# Mutating a nanobody against an InsJ-like helix-turn-helix protein

The target is the insertion element IS150 protein InsJ-like helix-turn-helix domain-containing protein from Phyllobacteriaceae.

Target sequence: MPNQKPLTLKQAAGIAGVSPDTVARWCKRYGIGKQLHTKAPWRVDPDGLAIVAAGDAAALKEYGGSNQ

Starting nanobody, numbered sequentially along the chain: QVQLQESGGGLVQAGGSLRLSCTASGRTFSVHPMGWFRQAPGKDREFVAAINIFGETLDNAGSVKGRFTISRDNAKNTVYLQMNSLKPEDTAVYYCAAEKLPLGGPPELEYYWGQGTQVTVSS

Structure prediction before any mutation:
Amino acid sequence: MPNQKPLTLKQAAGIAGVSPDTVARWCKRYGIGKQLHTKAPWRVDPDGLAIVAAGDAAALKEYGGSNQ
Amino acid sequence: QVQLQESGGGLVQAGGSLRLSCTASGRTFSVHPMGWFRQAPGKDREFVAAINIFGETLDNAGSVKGRFTISRDNAKNTVYLQMNSLKPEDTAVYYCAAEKLPLGGPPELEYYWGQGTQVTVSS
Repeated sequence: MPNQKPLTLKQAAGIAGVSPDTVARWCKRYGIGKQLHTKAPWRVDPDGLAIVAAGDAAALKEYGGSNQ
Repeated sequence: QVQLQESGGGLVQAGGSLRLSCTASGRTFSVHPMGWFRQAPGKDREFVAAINIFGETLDNAGSVKGRFTISRDNAKNTVYLQMNSLKPEDTAVYYCAAEKLPLGGPPELEYYWGQGTQVTVSS
């Protein structure tokens, strides 16, 4: 199955109904997005975004083990 | 629900070192970002350090940078605060905190809190 295209912070924020700063905080805390370096744009994984936004601890535990 | 218990506090001379531990109940410790806060007498509780779910340091308060290191061991449900080069100004009750998972994207961070452990640094 092809992977979904990564989201920008703005796109992810729109999908999750939160601010871009909130999405950035989630990326740092839960690893659902990555930067190439500290000033690069965030690339947010849509699957990780959905898991964190739902607060699904079991899914998040499995996500963290699979998507380094 | 996460229940947290700190240990390792005590009396130490300035320049000394101390390691705090915080053990957590529950099967989901590994999905919670963790932090340490402190409260000195007559002051508000202040942030000390935070760590993400992968064991990477998120941040440290400026007053403790280079001296304090947060770490975690998910297999033991434990987060640590290594405190080196202690100063009398570090005297406080230290609290372990676990960040609650977002549910519908809350606007503020919410925490589960430990009971606190006293650290006293004498000159």

Every structure here, and every gain, loss or lack of change in binding, is computed rather than measured.

## L103G

L103G, in the binder's CDR3, makes predicted binding stronger than in the starting design. The leucine only grazes target A53 and A54, and glycine grazes those and G55. The contacts explain little, though glycine may let the loop settle more comfortably. This mutant becomes the incumbent, the design on which further mutations are made.

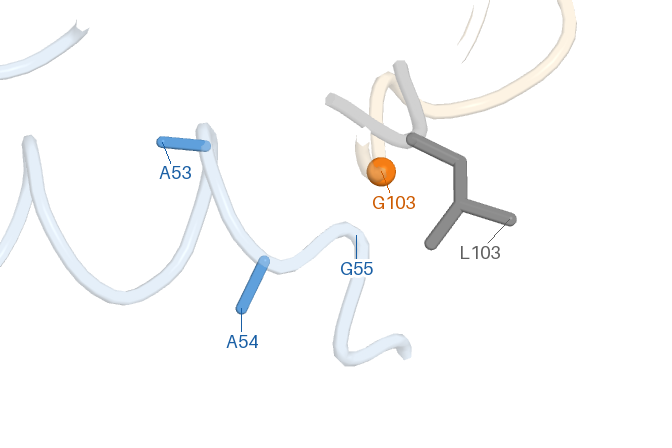
L103G beside target A53, A54 and G55, with the old side chain in gray, the new one in orange and target residues in blue. In every panel, a dashed line is a polar contact in that particular model; a bond that most other predictions lack is treated as absent in the text.

## P107E

Adding P107E in CDR3 strengthens predicted binding again. Proline offers only a hydrogen bond from its backbone to target R25. Glutamate keeps that bond, rests against V18, and hydrogen-bonds to T22 and to both the backbone and side chain of S19. A carboxylate plausibly suits this cluster of hydrogen-bond donors. The incumbent now carries L103G and P107E.

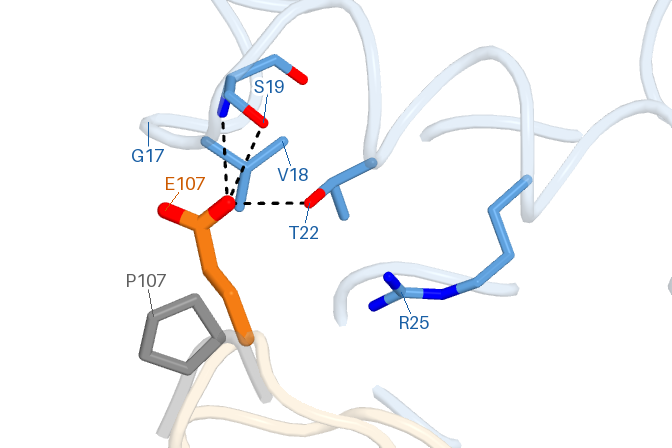
P107E with target V18, S19, T22 and R25.

## E107S

With E107S, predicted binding is weaker than the incumbent's. Serine still touches target V18 and T22 but makes none of glutamate's hydrogen bonds, probably for lack of reach. A backbone hydrogen bond gained between binder P102 and target G55 does not compensate, so E107 stays.

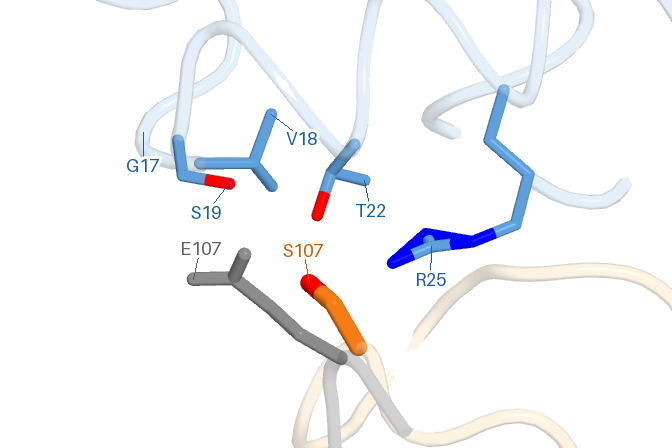
E107S with target V18, S19, T22 and R25.

## P33A

The CDR1 mutation P33A leaves predicted binding far weaker. In the incumbent, the proline ring lies against target R29 and Y30, while the mutant cannot be placed reliably on the target. Alanine may give up both that packing and proline's restraint on the backbone.

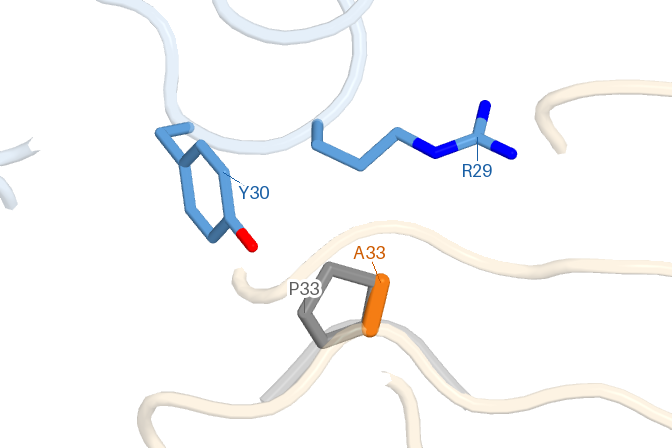
P33A near target R29 and Y30.

## E107D

Predicted binding is far weaker for E107D. Aspartate keeps the contact with target V18 and the hydrogen bonds to T22 and R25, but loses those to S19. It has glutamate's charge and is one methylene shorter, which suggests that reach matters here. The contacts do not explain why it fares worse than serine.

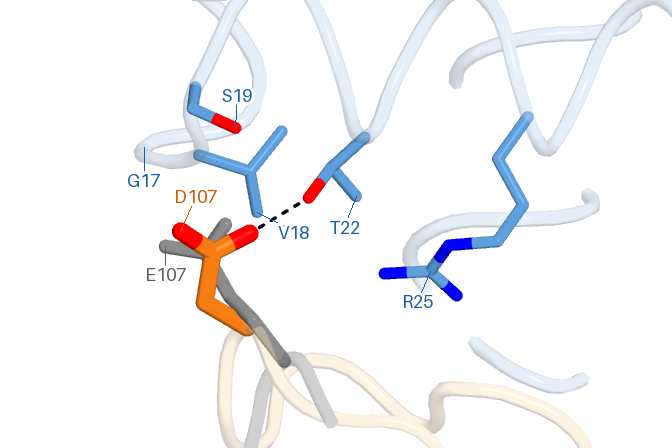
E107D with target V18, S19, T22 and R25.

## P33K

P33K gives much weaker predicted binding. No dependable model of the complex emerges. A long, positive lysine probably fits poorly where the compact proline meets target Y30 and the likewise positive R29.

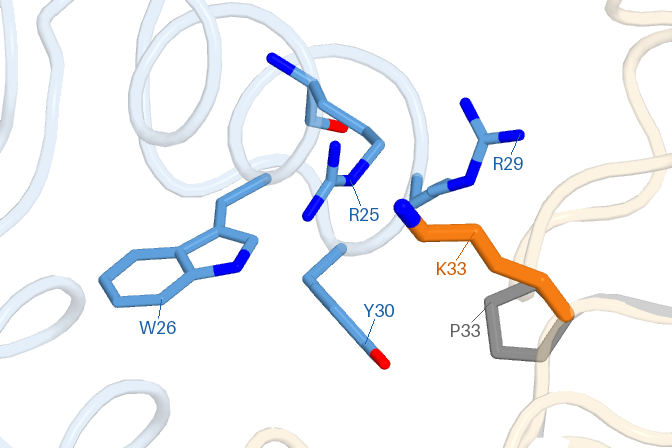
P33K overlaid on the incumbent's pose, with target R25, W26, R29 and Y30.

## S30W

In CDR1, S30W weakens predicted binding sharply. Serine only brushes target K61, whereas tryptophan presses against it, and the hydrogen bond from the backbone of binder R27 to K61 disappears. Although binder P102 gains a backbone bond to target G55, the bulky ring may disturb more than it adds.

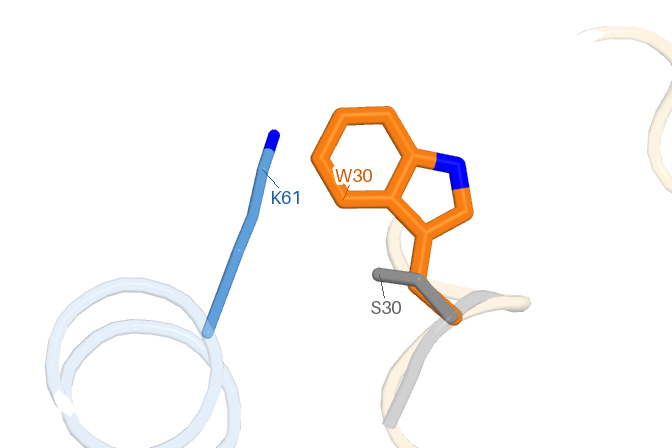
S30W next to target K61.

## L58E

The CDR2 mutant L58E has far weaker predicted binding. Leucine lies along target K28 and R29. Glutamate forms a salt bridge with R29 but lets go of K28.

Neighboring contacts shift too. Binder I53 and F54 pick up target L60 and G64, respectively. Binder E99 gains a salt bridge to target R25 but stops packing against R29, and binder E107 loses its bond to R25. Lysine and arginine have long hydrocarbon stems, and covering them may be worth more here than pairing with a charged tip.

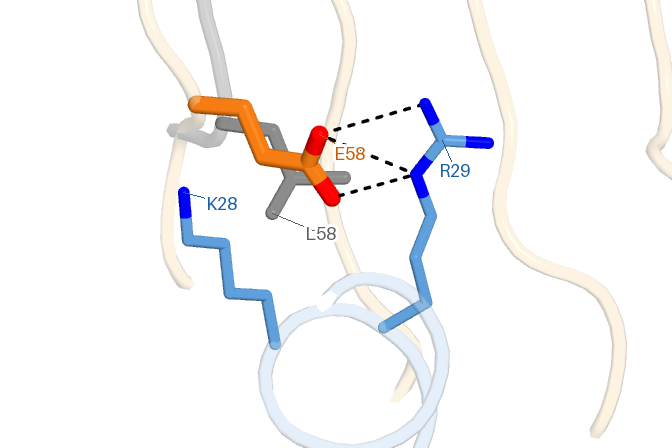
L58E beside target K28 and R29.

## L101I

Predicted binding becomes much weaker with L101I in CDR3. Isoleucine retains leucine's contacts with target Y30, G55 and A57 and adds V52 and L60, while binder G104 gains a backbone bond to target A53. These additions do not explain the loss. Branching close to the backbone may strain the loop.

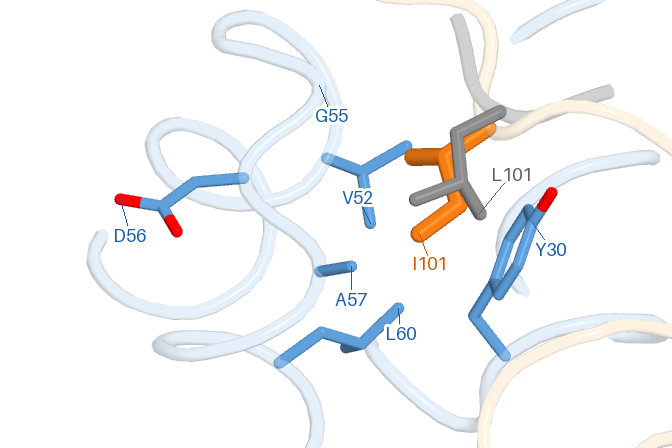
L101I among target Y30, V52, G55, A57 and L60.

## V31I

V31I, in CDR1, weakens predicted binding. Both side chains sit against target A57, L60 and K61, but in the mutant, binder T28 loses contact with A57. The extra carbon may nudge this part of the loop away from the helix.

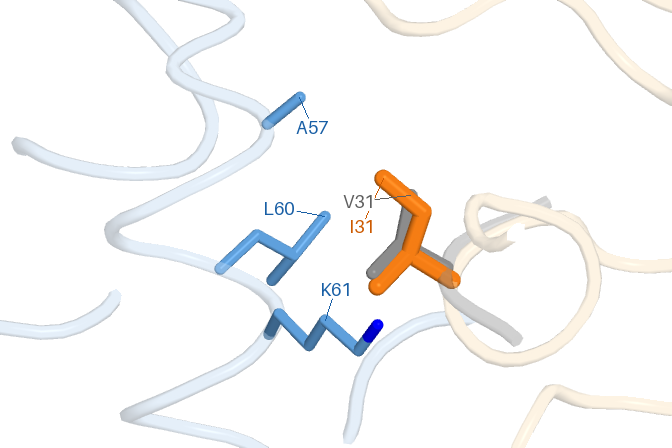
V31I against target A57, L60 and K61.

## P33F

For P33F, predicted binding is far weaker. The mutant has no trustworthy bound arrangement to compare with proline's packing against target R29 and Y30. Small, charged and aromatic replacements all lose heavily, which points to a need for proline's particular shape or backbone constraint.

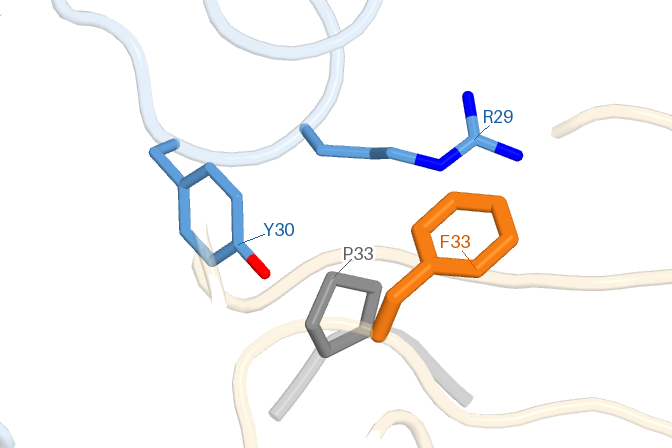
P33F overlaid on the incumbent's pose, with target R29 and Y30.

## L58Y

L58Y makes predicted binding much weaker. Where this mutant sits on the target is uncertain, but a large, rigid ring may be unable to follow target K28 and R29 as leucine does. Together with L58E, this suggests a preference for a moderate aliphatic side chain.

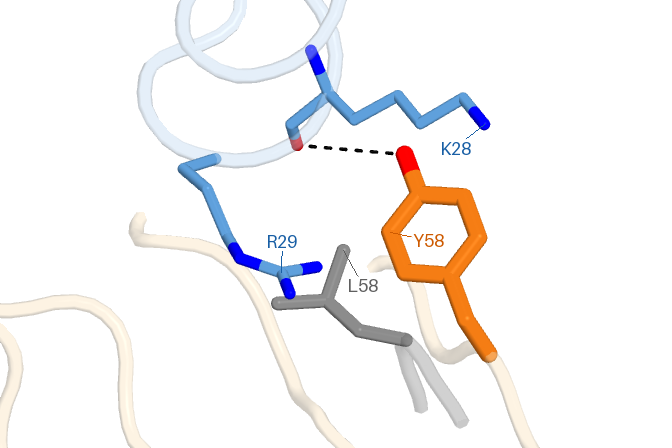
L58Y near target K28 and R29.

## L101Y

Far weaker predicted binding follows from L101Y. Tyrosine keeps leucine's partners, adds target V52, D56 and L60, and hydrogen-bonds to the backbone of I51. Binder P102 leaves target W26 and Y30 for G55, binder G103 gains a bond to Y30, and binder R27 loses its bond to target K61. The ring seems to make room at its neighbors' expense. As with isoleucine, touching more of the target need not mean fitting better.

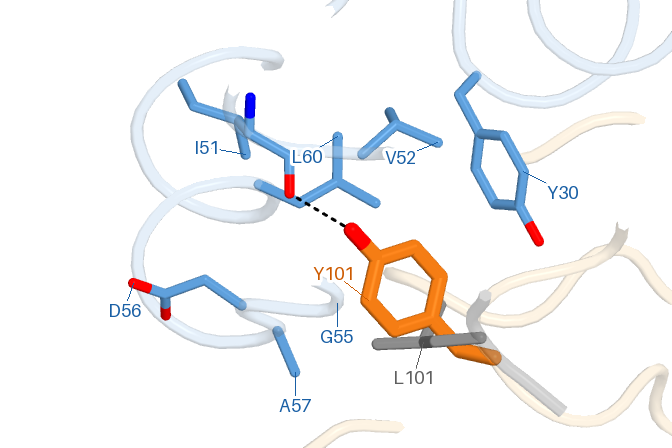
L101Y among target Y30, I51, V52, G55, D56, A57 and L60.

## I53T

Predicted binding is essentially unchanged by I53T in CDR2. Threonine preserves the backbone-to-backbone hydrogen bond with target R29 and the packing against Y30, and adds a side-chain bond to the R29 backbone. That bond may simply offset the cost of taking a hydroxyl out of water. The incumbent keeps I53.

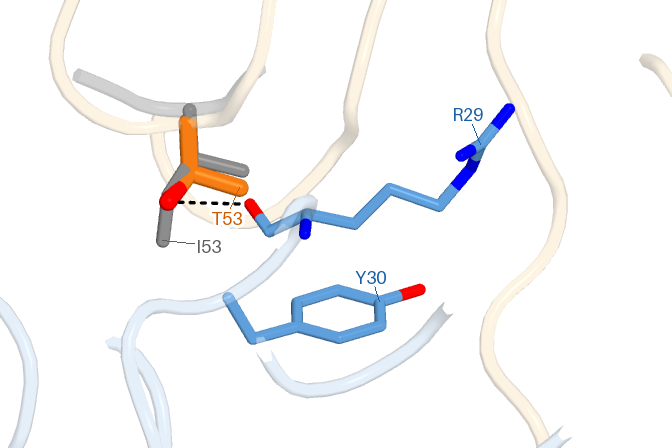
I53T beside target R29 and Y30.

## N52K

N52K, also in CDR2, greatly weakens predicted binding. Asparagine hydrogen-bonds to the backbone of target K28 and rests against R29, while the lysine mutant yields no reliable complex. Added length and a positive charge beside these basic residues are both plausible causes.

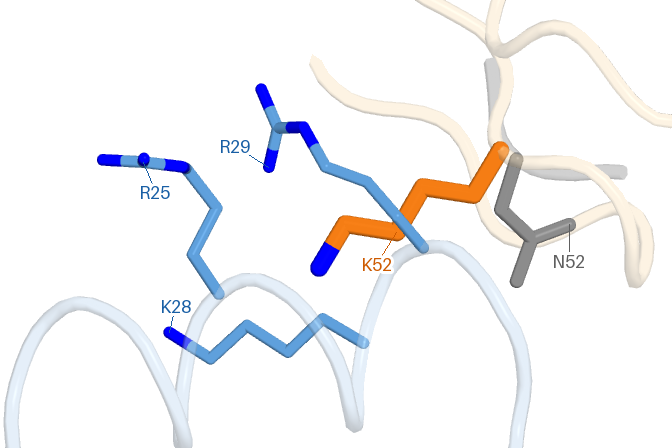
N52K overlaid on the incumbent's pose, with target R25, K28 and R29.

## K100P

With K100P in CDR3, predicted binding is far weaker. Lysine only skims target Y30, so lost contact hardly explains why the mutant cannot be positioned with confidence. Proline may distort the backbone between binder E99, which forms a salt bridge with target R29, and the packing residues L101 and P102.

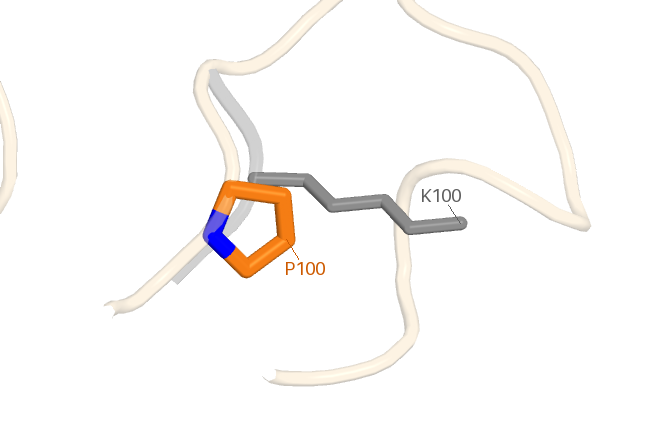
K100P, with no target residue close enough to be drawn.

## V31T

The V31T mutant shows weaker predicted binding. Threonine is close to valine in shape and meets the same target residues, A57, L60 and K61, so the contacts reveal no cause. Its hydroxyl probably suits this largely nonpolar patch less well than a methyl group does. V31 stays.

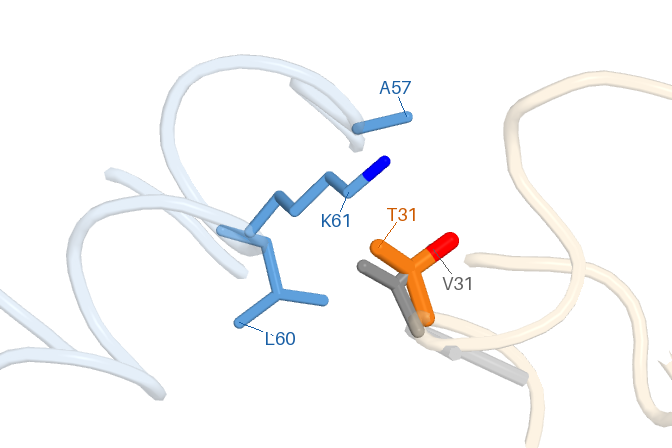
V31T against target A57, L60 and K61.

## The final design: L103G and P107E

The best design carries only L103G and P107E, and its predicted binding is far stronger than the starting nanobody's. Its interface is modelled with confidence and includes a backbone-to-backbone hydrogen bond between binder G103 and target A53.

Final sequence: QVQLQESGGGLVQAGGSLRLSCTASGRTFSVHPMGWFRQAPGKDREFVAAINIFGETLDNAGSVKGRFTISRDNAKNTVYLQMNSLKPEDTAVYYCAAEKLPGGGPEELEYYWGQGTQVTVSS

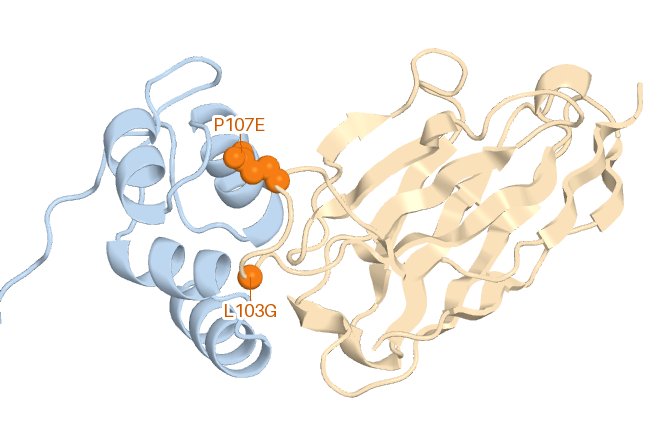
The final complex, with the target in pale blue, the binder in pale orange and the side chains that differ from the start as orange spheres.

## What this target wants from a binder

The predictions favor a close fit around target K28, R29 and Y30. On the binder, that means proline at 33, a short polar asparagine at 52, and leucines at 58 and 101. Position 53 bonds through its backbone and accepts isoleucine or threonine. Binder F54, E99 and P102 also contact this region, though no mutation tests them.

Around that center, the models prefer a small nonpolar valine at binder position 31 and glycine over leucine at 103. At 107 they favor glutamate, which is long enough to hydrogen-bond with both target S19 and T22.

They disfavor lysine at binder positions 33 and 52, the aromatic rings tried at 30, 33, 58 and 101, glutamate at 58 and proline at 100. Even the conservative mutations E107D, L101I and V31I weaken predicted binding, so length and branching deserve as much attention as chemical class.